Mutating a helical minibinder against the KH-like domain of Der

The starting design was a 90-residue helical minibinder lying across the strands and adjoining loops of its target, the KH-like domain of the GTPase Der from Parasynechococcus marenigrum. No experimental measurements were involved: the structures and binding effects are all computational predictions.

Target sequence: RRVSTSVVNEVLKEALSWRSPPTTRGGRQGRLYYGTQVASRPPSFTLFVNDPKLFGDTYRRYVERQIREGLGFDGTPVKLYWRGKQ

Starting binder: DARRILARAFEAFGGSGGIAELERAARRLRQAARRLERYTESEEEGDEEEVEELTDQLLEAMDRFDDLLISGGFSEDEVFDFIAVVANLQ

Folding the sequences together gives this model.
Amino acid sequence: RRVSTSVVNEVLKEALSWRSPPTTRGGRQGRLYYGTQVASRPPSFTLFVNDPKLFGDTYRRYVERQIREGLGFDGTPVKLYWRGKQ
Amino acid sequence: DARRILARAFEAFGGSGGIAELERAARRLRQAARRLERYTESEEEGDEEEVEELTDQLLEAMDRFDDLLISGGFSEDEVFDFIAVVANLQ
């Protein structure tokens, strides 16, 4: 099953509006520019961010849950790939 | 605010051909995003190598656009807004 990029980004935007990534001690905050589905078996999504290191495991699991629930992949493993500078 | 960002871009880049370079970078970013989207939305399962190539091209376009905006004095928040608009994340 494939989901359009516009729908993926609607869910991501909503997820980030409910819970922003934490700001590091250095004052930098994770920013997510764009996401898209890159595979369907299993559903896999690439998330383009400013710096993957700014997204800790807890926040990544939050986003994964939002993708699974918001895009209707309940009961299906999803894979998220976090890509950015460096 | 798109008008303010555009005015700042013209002021920062306008006298040296930098606006043209920024416009080319924005076009490349939009095109790279569309290529990846069209490839992954095809009815065929994508070749993993092609997906990786298209992903790398998109990342390069984002890095170039980011670098140009930072060099022009834009804040990280302004750069984020600009990239999101260009990639059609809005």
């Amino acid at each position: 099953r494939r989901v359009s990029t516009s729908v993926v980004n609607e869910v991501l935007k909503e997820a980030l509006s409910w819970r922003s990534p934490p700001t590091t001690r250095g004052g930098r905050q994770g920013r997510l520019y764009y996401g898209t589905q890159v595979a369907s078996r299993p559903p896999s999504f690439t998330l383009f961010v400013n710096d993957p290191k700014l997204f800790g495991d807890t926040y990544r699991r939050y986003v994964e849950r939002q993708i699974r629930e918001g895009l209707g992949f309940d009961g299906t493993p999803v894979k998220l790939y976090w890509r950015g500078k460096q | 605010d798109a008008r303010r960002i555009l005015a700042r871009a013209f002021e920062a880049f306008g006298g040296s051909g930098g606006i043209a370079e920024l416009e080319r970078a924005a076009r490349r970013l939009r095109q790279a995003a569309r290529r990846l989207e069209r490839y992954t939305e095809s009815e065929e399962e994508g070749d993993e190598e092609e997906v990786e190539e298209l992903t790398d091209q998109l990342l390069e376009a984002m890095d170039r656009f980011d670098d140009l905006l930072i060099s022009g004095g834009f804040s990280e928040d302004e750069v984020f807004d600009f990239i999101a608009v260009v990639a059609n994340l809005q």

Binder helices 2 and 3 covered target Y34, V38 and F48, while helix 4 brought binder F80 against target R31, L32 and Y33. Around these contacts, acidic binder residues paired with target R28, R31, R41, R83 and K85. Each step mutated the current lead, the best design up to that point, and was compared with it.

1. A33F enlarged a helix 2 alanine that only grazed target Y34. The modelled interaction got weaker. No reliable pose emerged, perhaps because there was too little room for a phenyl ring.

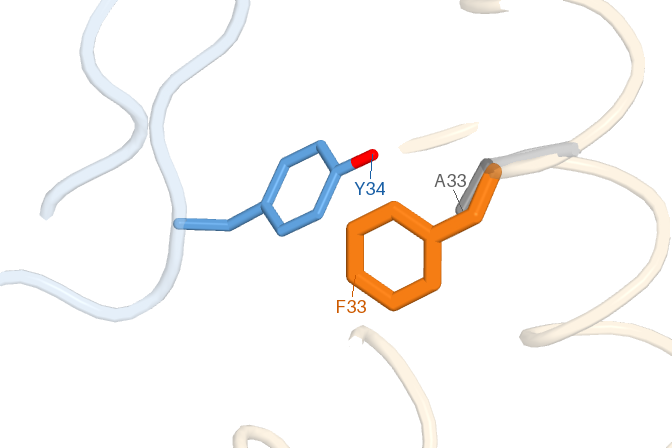
A33F beside target Y34, with the old side chain gray, the new one orange and target residues blue. Throughout, dashed lines are the polar contacts of just the one model drawn; a bond that most other predictions lack is treated as absent in the text.

2. F80D replaced the helix 4 ring resting on target R31, L32 and Y33. Predicted binding was essentially unchanged, and the starting design stayed the lead. The aspartate formed salt bridges with target R28 and K85 and hydrogen bonds with Y33 and N50, which may have offset the lost aromatic packing.

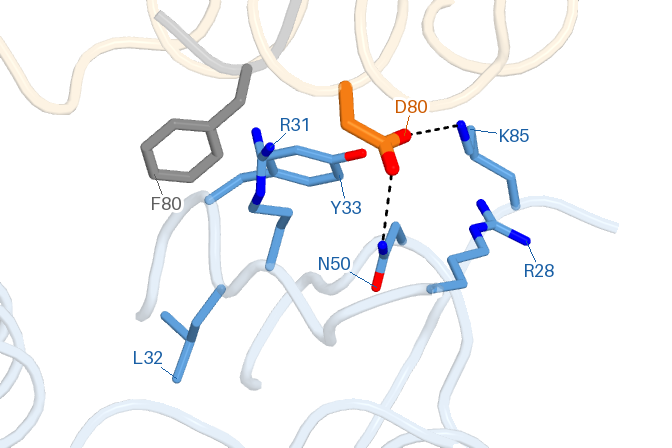
F80D with target R28, R31, L32, Y33, N50 and K85.

3. E41D+T55V changed a helix 2 glutamate that brushed target R2 and a helix 3 threonine lying on target F48. The pair was predicted to strengthen binding greatly and became the current lead. D41 packed against target T5 and hydrogen-bonded to both its side chain and backbone, while V55 kept the F48 contact. Nearby, binder T40 moved its contacts from target Q37 and V38 to T36. A short carboxylate suits the start of a target helix, and valine suits an aromatic neighbor, but neither mutation was tested alone.

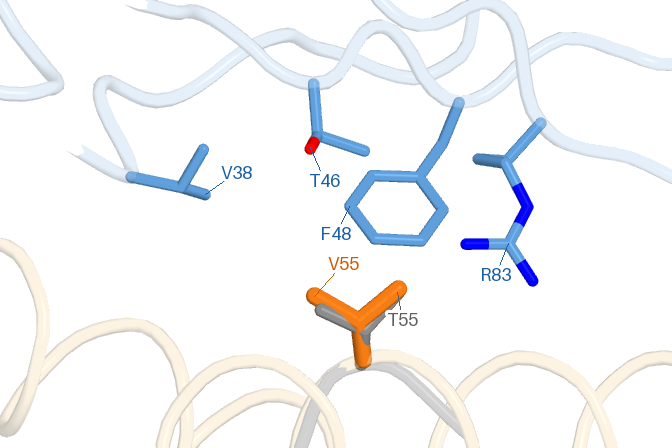
T55V with target V38, T46, F48 and R83.

4. M62A cut back a helix 3 methionine that lay against target Y33 and F48. The modelled interaction got much weaker, and the binder had no dependable placement. Alanine probably left a gap between the two rings.

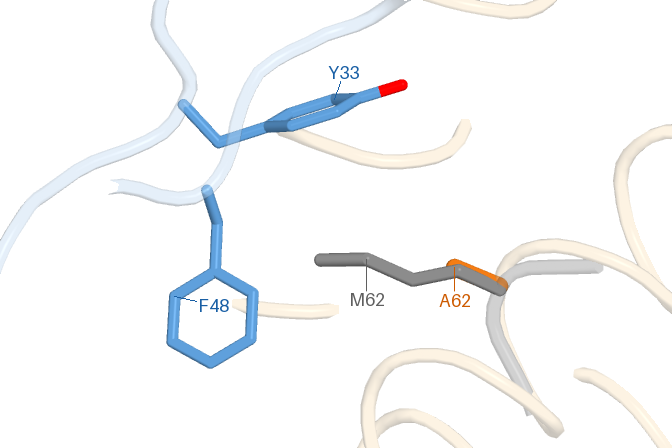
M62A near target Y33 and F48, with the variant laid onto the earlier pose.

5. D81E lengthened a helix 4 acid that formed a salt bridge with target R31. This was predicted to weaken binding sharply, and no convincing pose remained. Since the charge was the same, the side chain's reach may have mattered.

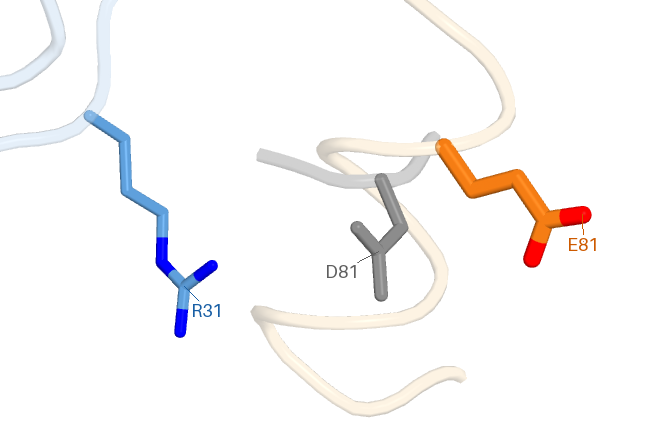
D81E beside target R31.

6. F80D was tried on the current lead, where the ring touched target N50 as well as R31, L32 and Y33. The modelled interaction got weaker. D80 paired with target R28 and hydrogen-bonded to Y33 and N50, but the L32 contact went, as did the bridge from binder D67 to target K85. Here the polar contacts apparently fell short of replacing the ring.

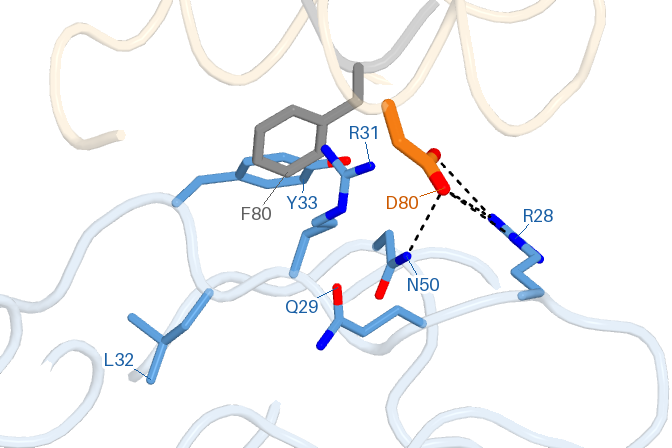
F80D with target R28, R31, L32, Y33 and N50.

7. E76D shortened the helix 4 acid paired with target R28. Predicted binding weakened severely, leaving the pose uncertain. Aspartate may have been too short to hold that salt bridge.

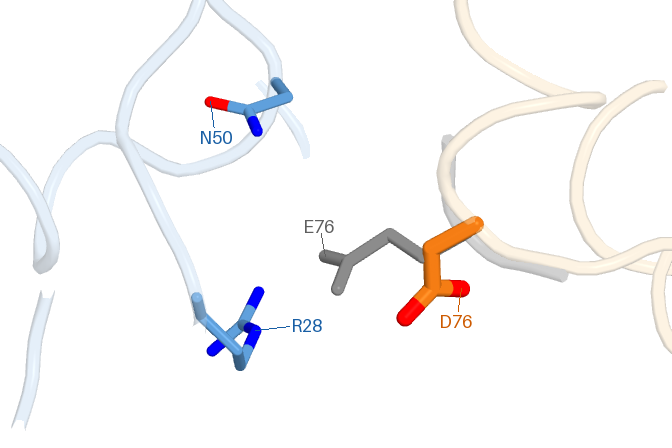
E76D near target R28 and N50, with the variant laid onto the earlier pose.

8. F80R put a long, basic side chain where the ring met target R31, L32, Y33 and N50. The modelled interaction became far weaker, with no credible pose. The likely cost was losing the ring while adding positive charge near target R28, R31 and K85.

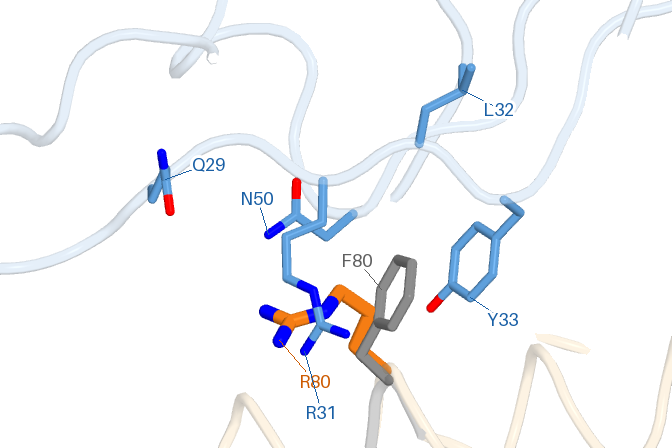
F80R near target R31, L32, Y33 and N50, with the variant laid onto the earlier pose.

9. V51F enlarged a helix 3 valine in contact with target V38. It was predicted to weaken binding substantially. The binder shifted, F51 only skimmed target V38, T46 and R83, and binder T40 lost its hold on target R2 and T36. Despite new contacts elsewhere, the ring seemed too bulky for this spot.

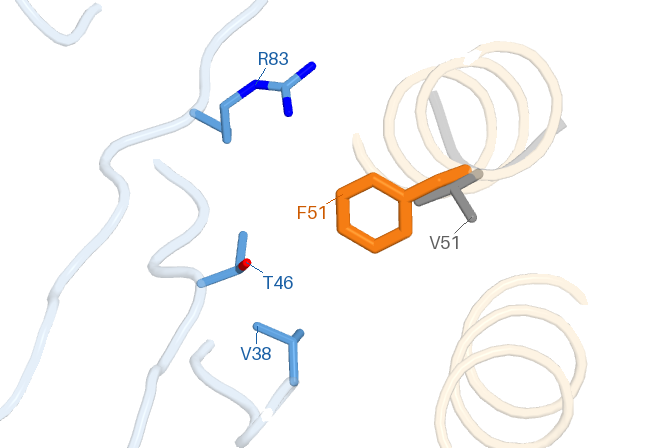
V51F near target V38, T46 and R83, with the old binder laid onto the new pose.

10. E37K reversed the charge of a helix 2 residue that by then had no lasting target contact. The modelled interaction got stronger, and this became the current lead. K37 packed on target Y34, although binder D41 lost part of its contact with target T5. Lysine's long aliphatic stem can lie along an aromatic ring, which may explain the gain.

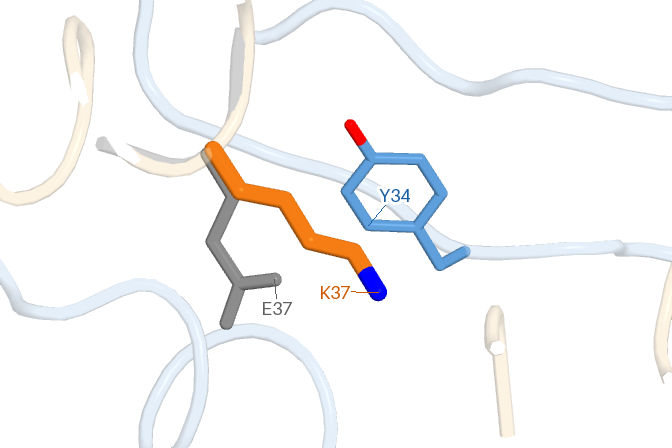
E37K beside target Y34.

11. E48T+A84W combined a helix 3 position that had no regular target contact with a helix 4 alanine just touching target Y33. Together they were predicted to weaken binding greatly. T48 stayed clear of the target, while W84 reached target K13, L16, L32 and Y33. Binder F80 lost target N50, D81 lost R31, and L89 lost Y33. The tryptophan may have displaced its neighbors, though its effect was not isolated.

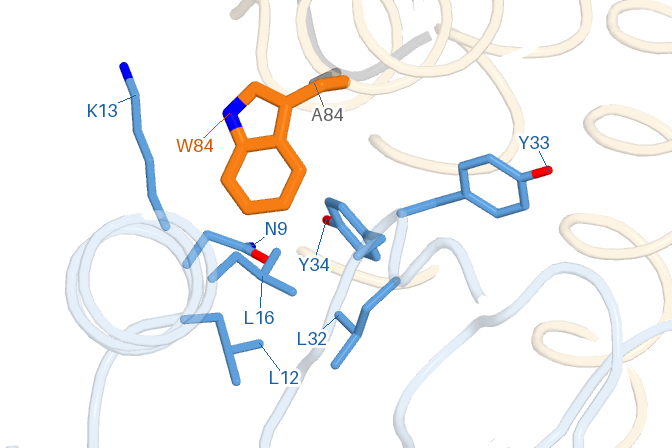
A84W with target K13, L16, L32 and Y33, with the old binder laid onto the new pose.

12. E45K+Q90E altered a loop glutamate that grazed target S40 and the terminal glutamine, which hydrogen-bonded to the backbone of target L32 and Y33. The modelled interaction got weaker. K45 came only lightly against target R2, and E90 made no persistent contact. Either the lost hydrogen bonds or a lysine beside an arginine could have been responsible.

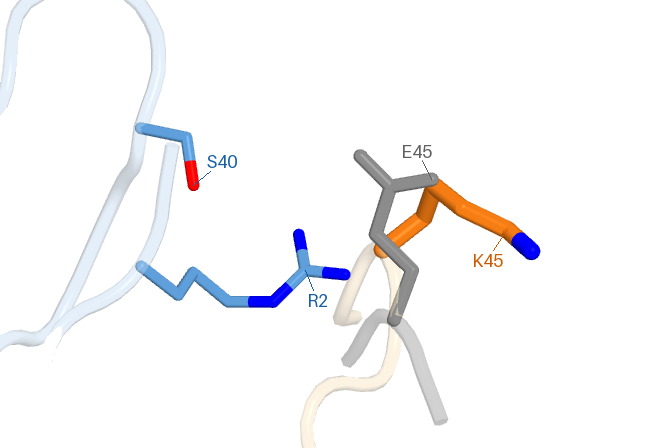
E45K near target R2 and S40.

13. N88H changed a residue in the binder's tail that had no stable target contact. Predicted binding became much weaker, and no trustworthy pose was found. The contacts did not explain why.

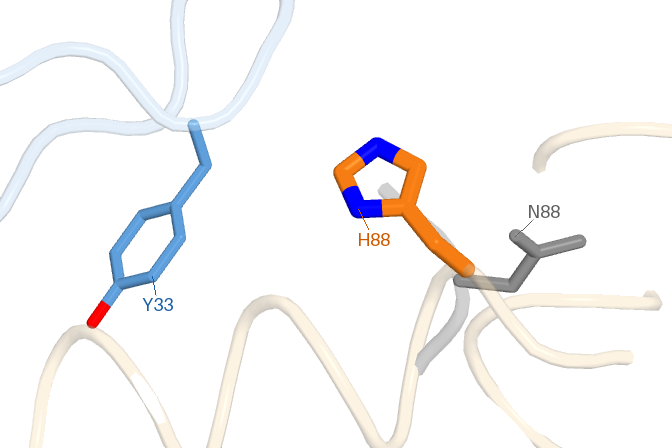
N88H near target Y33, with the variant laid onto the earlier pose.

14. G46L added a side chain to the loop between helices 2 and 3, where glycine had made no steady contact. It was predicted to strengthen binding and was carried forward as the current lead. L46 packed on target R2 and V38, the backbone of binder E44 hydrogen-bonded to target R2, and binder D41 regained its fuller contact with target T5. Leucine probably covered exposed nonpolar surface and steadied the loop.

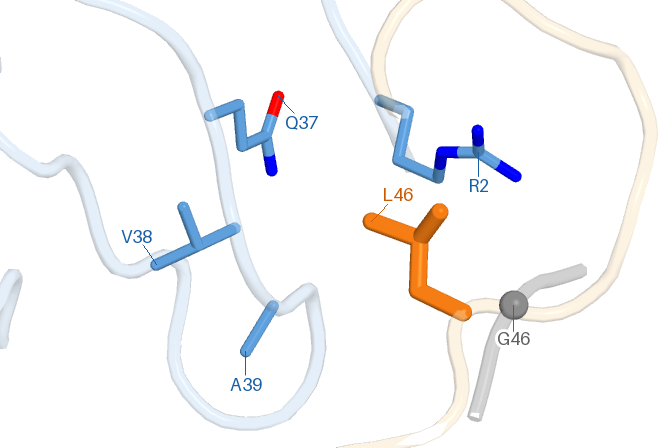
G46L with target R2, Q37, V38 and A39.

15. F80D returned on this lead, again removing the ring from target R31, L32, Y33 and N50. The modelled interaction weakened. D80 bridged to target R28 and K85, but binder D67 and D77 lost their bridges to target K85 and R31, respectively. The new acid seemed to trade existing ion pairs for its own while giving up packing.

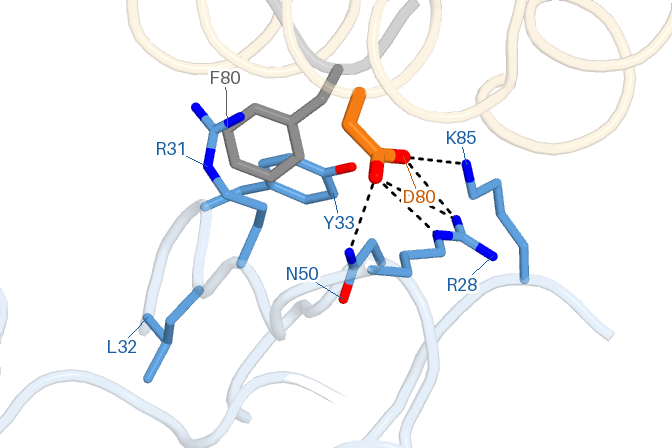
F80D among target R28, R31, L32, Y33, N50 and K85.

16. L36F+F80D joined that same mutation to an enlargement of the helix 2 leucine resting on target F48. The pair was predicted to weaken binding heavily. D80 paired with target R28, F36 met target Y34 rather than F48, and binder T40 and D41 lost their hydrogen bonds to target T36 and T5, respectively. The drop exceeded that of F80D alone, suggesting that the larger residue at 36 disturbed helix 2.

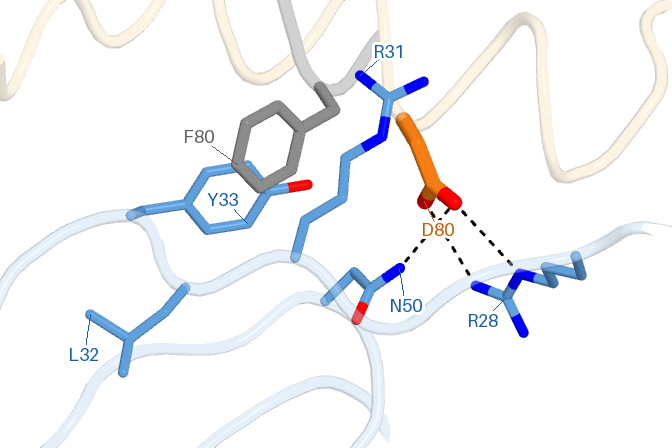
F80D with target R28, R31, L32, Y33 and N50.

17. A12L enlarged a helix 1 alanine away from the interface. Predicted binding stayed about the same, and the mutation was not kept. Leucine made no target contact either.

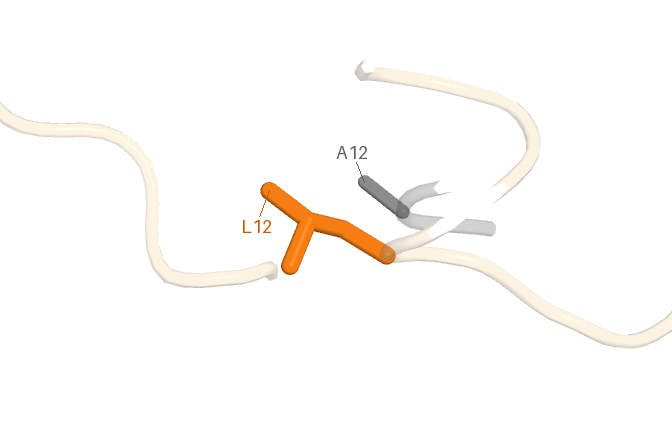
A12L, with no target residue close enough to draw.

18. L58Y+M62L changed two helix 3 residues that rested on target F48, with M62 also touching Y33. The modelled interaction got far weaker, and the pose was unresolved. A bulky, polar tyrosine or a branched leucine could each have spoiled the fit, and their effects could not be separated.

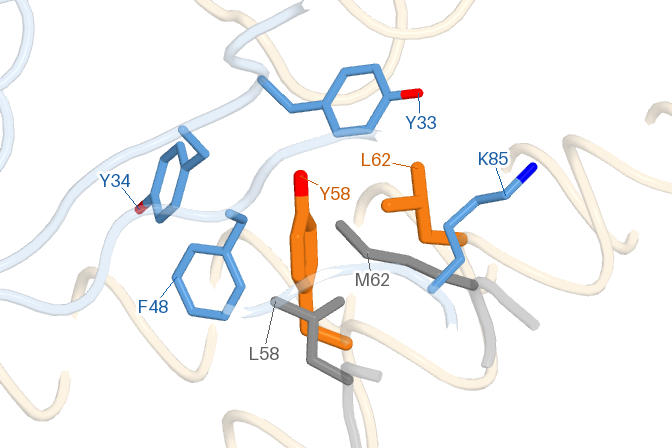
L58Y+M62L with target Y33, Y34, F48 and K85.

The best design came from step 14 and carried E37K+E41D+G46L+T55V. It had a confidently modelled interface and was predicted to bind far more strongly than the start.

Final binder: DARRILARAFEAFGGSGGIAELERAARRLRQAARRLKRYTDSEEELDEEEVEELVDQLLEAMDRFDDLLISGGFSEDEVFDFIAVVANLQ

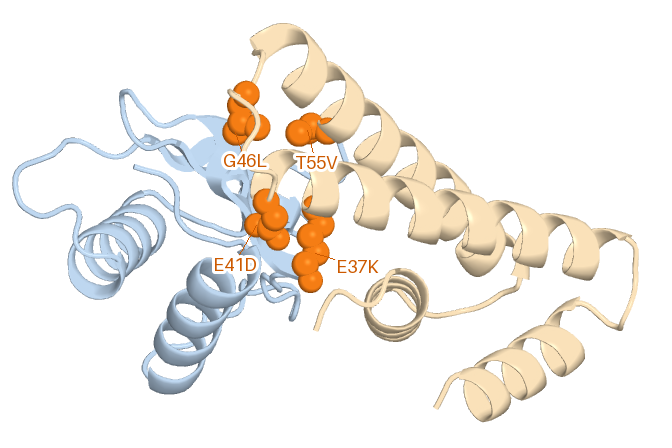
The final complex, with the target pale blue, the binder pale orange and the mutated side chains as orange spheres.

For this target, the predictions favored a closely fitted nonpolar center: binder L36, V55, L58, L59 and M62 around target F48, a small valine at 51 against target V38, and phenylalanine at 80 against target R31, L32, Y33 and N50. Toward the target's N-terminus, they favored leucine at binder 46 over target R2 and V38, with binder T40 and D41 hydrogen-bonding to target T36 and T5. Lysine was preferred to glutamate at binder 37.

The favored rim was acidic, pairing binder E52 and D56 with target R83, D66 and D67 with K85, E76 with R28, and D77 and D81 with R31. Length appeared to matter as well as charge, with glutamate preferred at 76 and aspartate at 81. The predictions argued against large rings at binder 33 and 51, alanine at 62, histidine at 88 and charge at 80, where arginine did badly and aspartate at best broke even. Larger aromatics at 36, 58 and 84 also looked unfavorable, though each was tested only alongside another mutation.